# Side-chain swaps in a nanobody against a resolvase HTH domain protein

The target was the resolvase HTH domain-containing protein of Caligus rogercresseyi.

Target sequence: MSSERDRRLQVRALLDSGQTPTEIACQLGISRKTVYNVKAGGVERKVGSGGKRTLDEEEVIRAIEEDPLKSLRSHARDMGIPKSTLVDNVKKIGGRS

Starting nanobody, numbered sequentially: QVQLVESGGGLVQAGDSLTLSCAASGRTSSISSMGWFRQHPGKEREFVASIILIIDITYYADSVKGRFTISRDDVKNMVYLQMNSLKPEDTAVYYCAASRSLRRPRSVENYDYWGQGTQVTVSS

Backbone model:
């Protein structure tokens, strides 16, 4: 329960249930900033500028799913990857049957 | 937490056009994709069309390509299915569906929310 990965999964689950960042922070005993970082699809640090295949594909898709109203350009900027890389990931995942 | 309401169904003649609408309400900010499915009598629901909202990529079943168009209006939280050149085999109950996931937009199993369905009947 105390691992960073486990905490991020807990926060993700509560966000998916519709709870607000303030409620989640209170329930889990963590800062609102921590909850917002998970909500934004990760910490404020950027994903590296390496090739598309070195990115964690799951992190990219999850970040988009966590904030679907945020523009494509804003997502790409916040992740630190080219917009075209982001589009390729979405097409690849959405195209799978 | 998401409600979907279809409208626009009815009885038309072969060759006619019809527009279905789907109004989404509730926690719609969590929706990543939307789609239309249909169910013929005695059959399972089958994919018709879907759209990935962030990049407006659309998918269509082969049987409707060139005749049907999915579109959306972000301001109104509406998704539309424009159906042209309707055929008797298009007769079915049409369902609007929404998903929090970007994955497998053609698969009925990936959709979390469903409308009540609207009947479309195409007579010859």
């Amino acid at each position: 329960m105390s691992s960073e990965r486990d905490r991020r999964l807990q926060v993700r689950a509560l966000l998916d249930s519709g709870q607000t960042p303030t409620e989640i922070a209170c329930q889990l005993g963590i800062s609102r900033k921590t909850v917002y970082n998970v909500k934004a699809g990760g910490v404020e640090r950027k994903v590296g500028s390496g090739g598309k295949r070195t990115l964690d594909e799951e992190e990219v898709i999850r970040a988009i799913e966590e904030d679907p109203l945020k523009s494509l350009r804003s997502h790409a900027r916040d992740m630190g990857i080219p917009k075209s890389t982001l589009v390729d990931n979405v097409k690849k995942i959405g195209g799978r049957s | 937490q998401v409600q979907l309401v279809e409208s626009g169904g009815g009885l038309v003649q072969a060759g006619d056009s019809l527009t279905l609408s789907c109004a989404a309400s509730g926690r719609t900010s969590s929706i990543s994709s939307m789609g239309w499915f249909r169910q013929h009598p005695g059959k399972e629901r089958e994919f018709v069309a879907s759209i990935i909202l962030i990049i407006d990529i659309t998918y269509y079943a082969d049987s409707v390509k060139g005749r049907f168009t999915i579109s959306r209006d972000d301001v109104k939280n509406m998704v539309y299915l424009q159906m042209n050149s309707l055929k008797p085999e298009d007769t079915a109950v049409y369902y609007c569906a929404a998903s929090r996931s970007l994955r497998r937009p053609r698969s009925v199993e990936n959709y979390d929310y469903w409308g009540q369905g609207t009947q479309v009947t195409v007579s010859s």

Every structure and change in binding described here is a computer prediction, with no experimental observation behind it.

Candidate 1. S29F+S30V+S101Y+L102R ranked lower than the starting design, which remained the parent. The swaps put hydrophobic side chains in CDR1 and larger ones in CDR3. Neither design settled into a reliable pose, so contacts could not explain the difference.

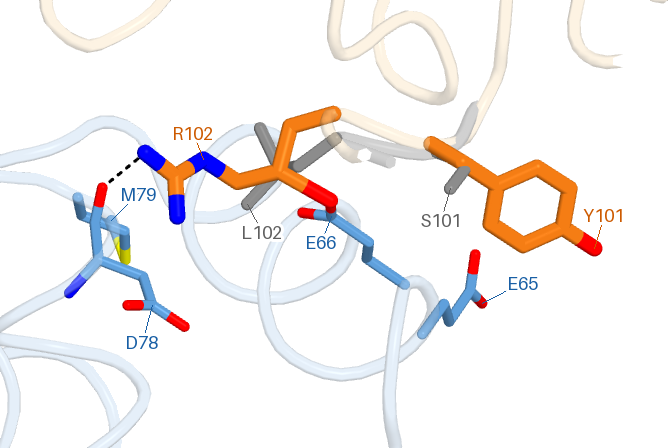
L102R and S101Y by target Glu65, Glu66, Asp78 and Met79, with the old binder laid onto the new pose; old side chains are gray, new ones orange and target residues blue. Here and below, any dashes link polar atoms that lie close in one sampled model; some don't hold up in repeat predictions, and the text doesn't count them.

Candidate 2. I52R+I54Q+Y59F+R104Q was a poorer predicted binder and was dropped. Two CDR2 isoleucines became polar, a CDR2 tyrosine lost its hydroxyl and CDR3 lost a charge. The placement remained uncertain.

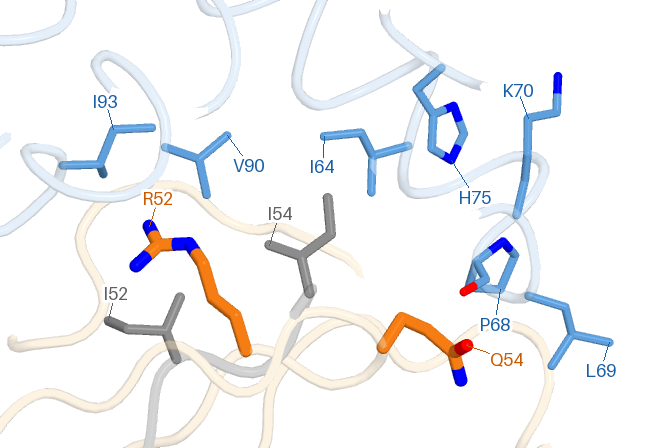
I54Q and I52R with target Ile64, Pro68, His75 and Val90.

Candidate 3. I54L+Y59F+R103I+R104M also ranked below the parent. Alongside two conservative CDR2 swaps, it made two CDR3 arginines hydrophobic, without yielding a dependable interface.

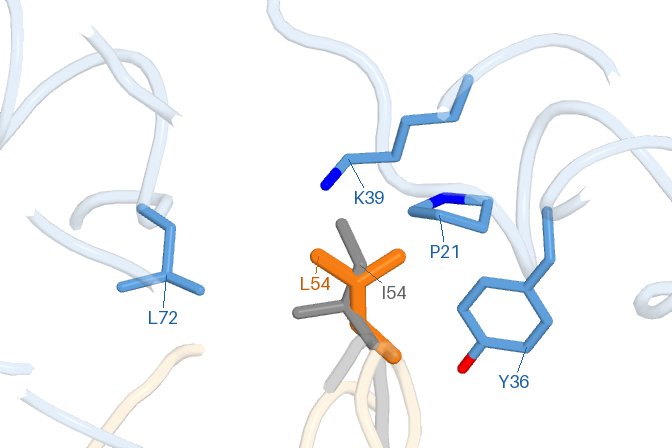
I54L with target Pro21, Tyr36, Lys39 and Leu72, the old binder superimposed on the new pose.

Candidate 4. With S32N+I54F+L102Y+R103S, predicted binding weakened. Aromatic rings replaced aliphatic side chains in CDR2 and CDR3, but the pose was again too uncertain to implicate any one swap.

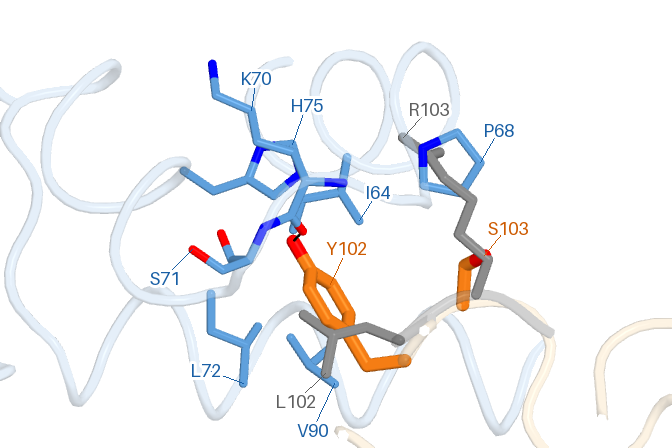
L102Y and R103S with target Ile64, Leu72, His75 and Val90, the old binder overlaid on the new pose.

Candidate 5. S101G ranked lower, leaving the starting design in place. Glycine removed a hydroxyl and probably loosened CDR3, though there were no trustworthy contacts to support either explanation.

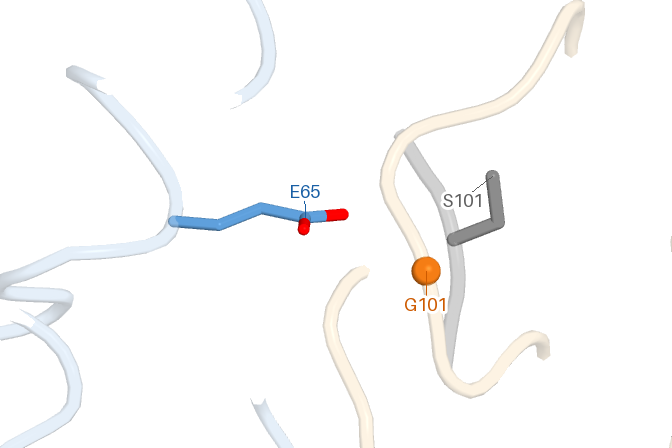
S101G and target Glu65, with the old binder laid onto the new pose.

Candidate 6. S30R was a better predicted binder and became the parent. A well-defined pose appeared, in which CDR1's Arg30 hydrogen-bonded to the backbone of target Gly18 and lay against Thr20 in the same loop. Arginine's long reach and hydrogen-bond donors probably supplied an anchor that serine could not.

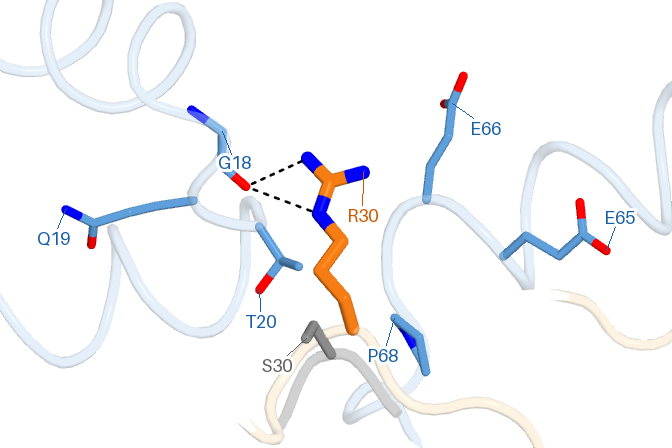
S30R with target Gly18, Gln19, Thr20 and Pro68.

Candidate 7. I52L+S101T+R103H+V108A improved the modelled interface, and all four swaps were kept. In CDR3, Arg103 had formed a salt bridge with target Glu58 but sat near the like-charged target Arg96. His103 hydrogen-bonded to Glu58 instead and still rested on target Ile93, perhaps easing repulsion. Binder Thr101 preserved serine's hydrogen bond to target Glu65. Binder Leu52 only grazed the target, Ala108 made no lasting contact, and the unchanged Ile54 gained packing against target Val90. No single swap could be credited.

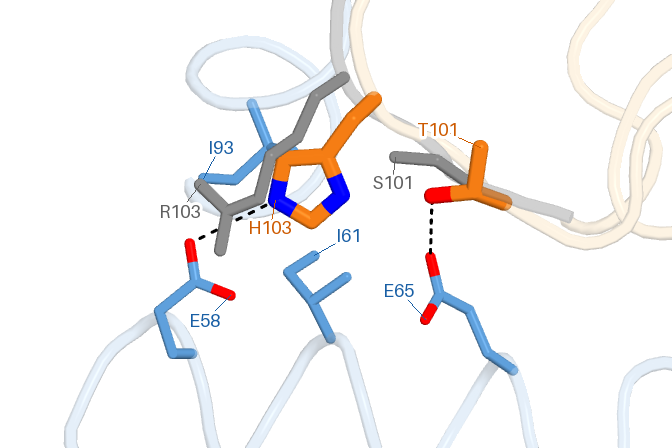
R103H and S101T with target Glu58, Ile61, Glu65 and Ile93.

Candidate 8. T101I ranked far lower and was discarded. Isoleucine still lay against target Glu65, on a helix, but lost the hydrogen bond. Both residues branch at the beta carbon, so the missing hydroxyl was the likely cause, although added bulk may have contributed.

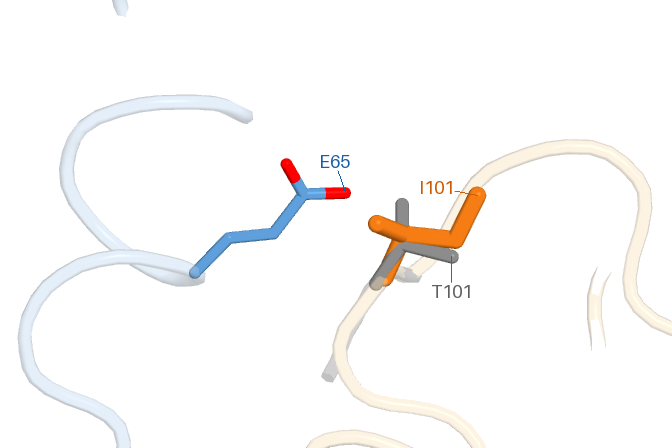
T101I beside target Glu65.

Candidate 9. R30Q+I54T+I55L+R100K was a much poorer predicted binder, with no reliable pose. In the parent, CDR2's Ile54 and Ile55 had together covered the target's hydrophobic Ile64, Leu72, Val87 and Val90, while binder Arg100 only brushed target Glu65. Disturbing that packing or removing the Arg30 anchor could each account for the loss.

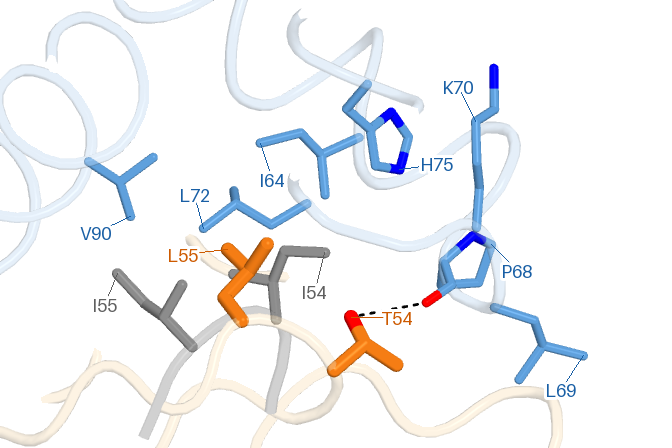
I54T and I55L with target Ile64, Leu72, His75 and Val90.

Candidate 10. With R30L+I31T+L52M+R106K, the modelled interface deteriorated sharply and the pose became uncertain. Binder Ile31 and Leu52 had made only glancing contacts, whereas Arg30 and Arg106 had hydrogen-bonded to the target backbone at Gly18 and Gly95, respectively. The two arginines were therefore the likelier losses.

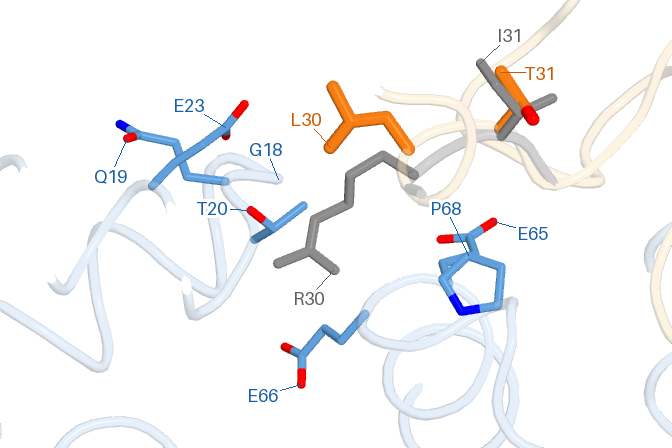
R30L and I31T with target Gly18, Thr20 and Pro68, the variant laid onto the parent's pose.

Candidate 11. R104K+R106N fell far below the parent. In CDR3, Arg104 had rested on target Ser97, but Lys104 merely skimmed target Ile93. Asn106 hydrogen-bonded to Ser97, giving up arginine's bond to the target's Gly95 backbone. The new bond apparently did not compensate for what the two long side chains had provided.

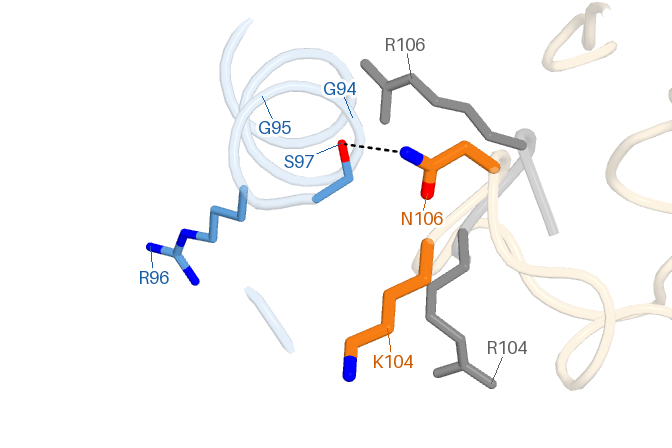
R104K and R106N with target Gly94, Gly95, Arg96 and Ser97.

Candidate 12. R30N alone made a much poorer predicted binder, and the defined pose vanished. Asparagine can donate hydrogen bonds, but it is shorter and uncharged, and presumably could not replace arginine's hold on target Gly18 and Thr20. This isolated a position that candidates 9 and 10 had changed along with others.

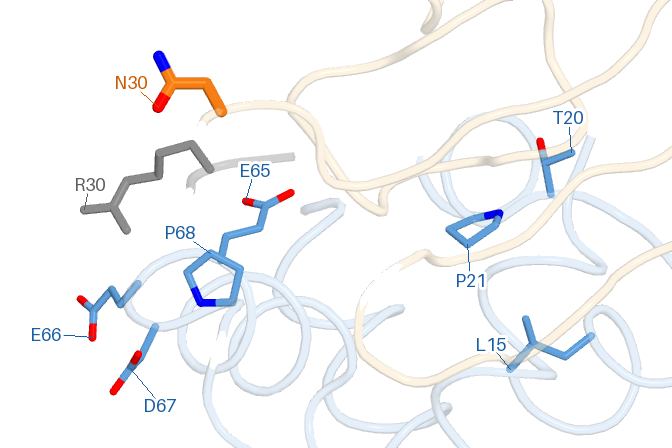
R30N with target Leu15, Thr20, Pro21 and Pro68.

Candidate 13. L102Y+H103L ranked far lower, without a dependable pose. Binder Leu102 had nestled against target Ile61, Ile64 and Glu65, with its backbone hydrogen-bonded to Glu65. Tyrosine may have been too large there, and leucine at 103 had no polar group for target Glu58. The two effects could not be separated.

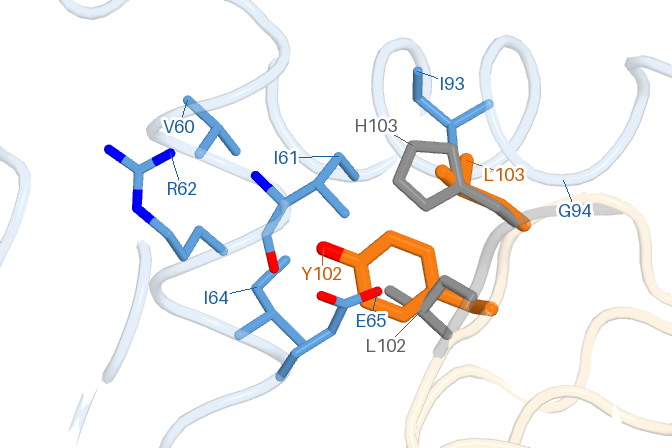
L102Y and H103L with target Ile61, Ile64, Glu65 and Ile93, the variant overlaid on the parent's pose.

Candidate 14. Y59Q caused a large deterioration in the modelled interface, and the placement became unreliable. CDR2's Tyr59 had lain over target Gly94 and Gly95 at the end of a helix. Glycines leave the backbone exposed, which probably suited a flat ring better than flexible, polar glutamine.

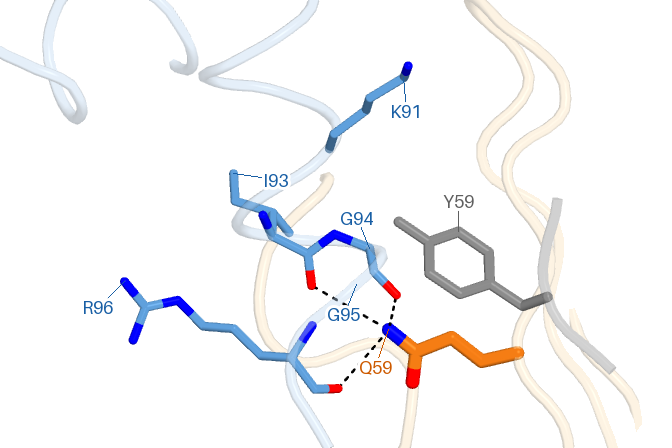
Y59Q with target Lys91, Gly94, Gly95 and Arg96.

Candidate 15. T101S+H103R, reversing half of candidate 7, ranked lower and was not kept. Binder Ser101 still hydrogen-bonded to target Glu65, and Arg103 regained the salt bridge with target Glu58 while staying against target Ile93. These contacts did not explain the decline, but restoring a salt bridge was evidently no guarantee of a higher rank.

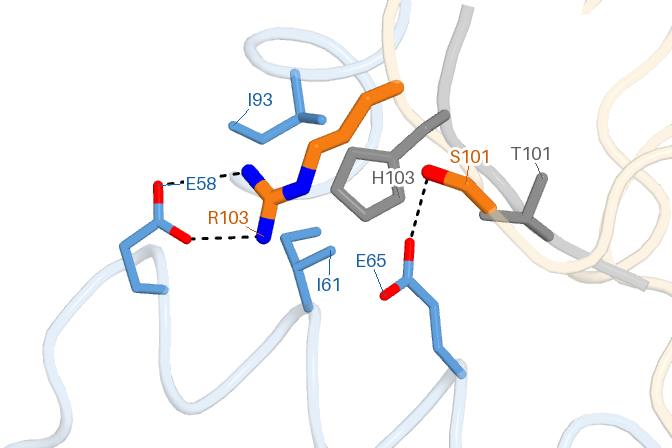
H103R and T101S with target Glu58, Ile61, Glu65 and Ile93.

Candidate 16. S29A+I57E was a much better predicted binder and became the parent. In CDR1, Ala29 kept serine's contact with target Leu69 and added one with target Glu23. In CDR2, Glu57 lay against target Lys91 as isoleucine had, and binder Ile55 now reached that lysine too. An acid near lysine may be favorable, but no salt bridge appeared, and neither swap was tested alone.

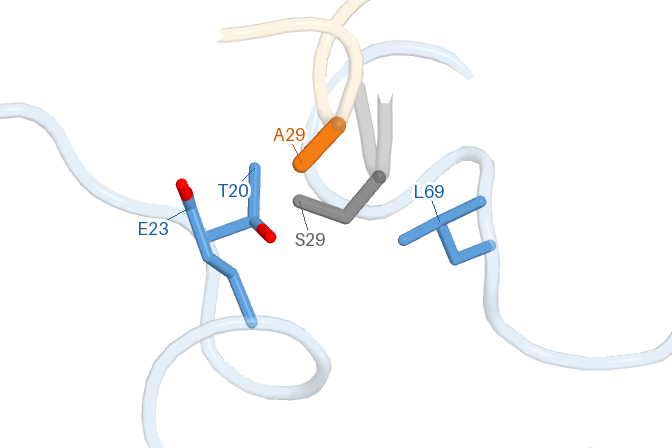
S29A with target Thr20, Glu23 and Leu69.

Candidate 17. A29Y+T101Y ranked far below the new parent and was dropped. Binder Tyr29 kept target Leu69 but lost Glu23. Tyr101 leaned on target Glu65 without a hydrogen bond, echoing candidate 8. Its hydroxyl was probably too far from the backbone to stand in for threonine's, though either swap could have caused the fall.

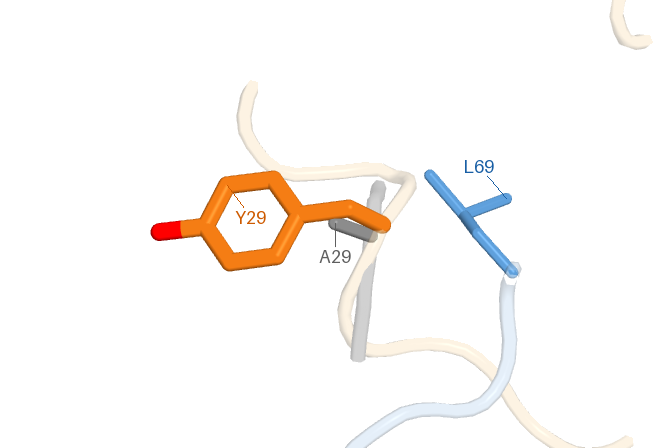
A29Y beside target Leu69, with the old binder superimposed on the new pose.

Candidate 16 was the best design overall. It carried S29A+S30R+I52L+I57E+S101T+R103H+V108A, ranked far above the start and had a confidently predicted interface.

Final sequence: QVQLVESGGGLVQAGDSLTLSCAASGRTARISSMGWFRQHPGKEREFVASILLIIDETYYADSVKGRFTISRDDVKNMVYLQMNSLKPEDTAVYYCAASRTLHRPRSAENYDYWGQGTQVTVSS

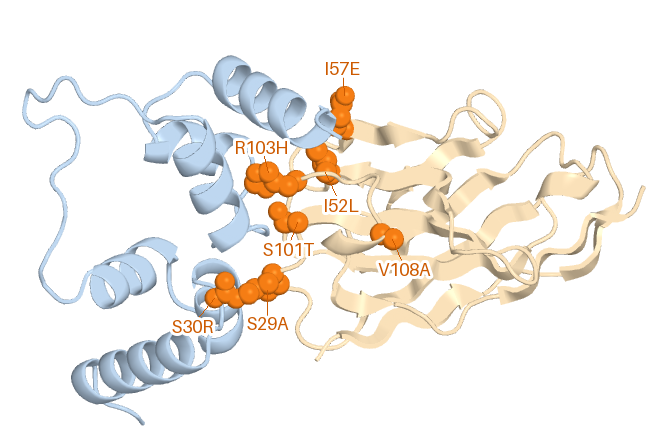
The final complex, with the target pale blue, the binder pale orange and side chains that differ from the start as orange spheres.

For this target, the predictions favored a hydrophobic center held by specific polar contacts. Binder Ile54, Ile55 and Leu102 covered the target's Ile61, Ile64, Leu72, Val87 and Val90, although none of the three was varied alone. The clearest preferences, each backed by a single swap, were arginine at binder position 30 for the target's Gly18 backbone, a small hydroxyl-bearing side chain at 101 for target Glu65, and tyrosine at 59 against target Gly94.

Evidence from combined swaps favored His103 facing target Glu58, Arg104 and Arg106 by target Ser97 and Gly95, a small Ala29 by target Glu23 and Leu69, and Glu57 beside target Lys91. The predictions argued against shortening the contacting arginines, trading the hydrogen bonds at 101 and 103 for hydrophobic bulk, or replacing the ring at 59 with glutamine. More tentatively, they disfavored aromatic side chains at 29 and 102.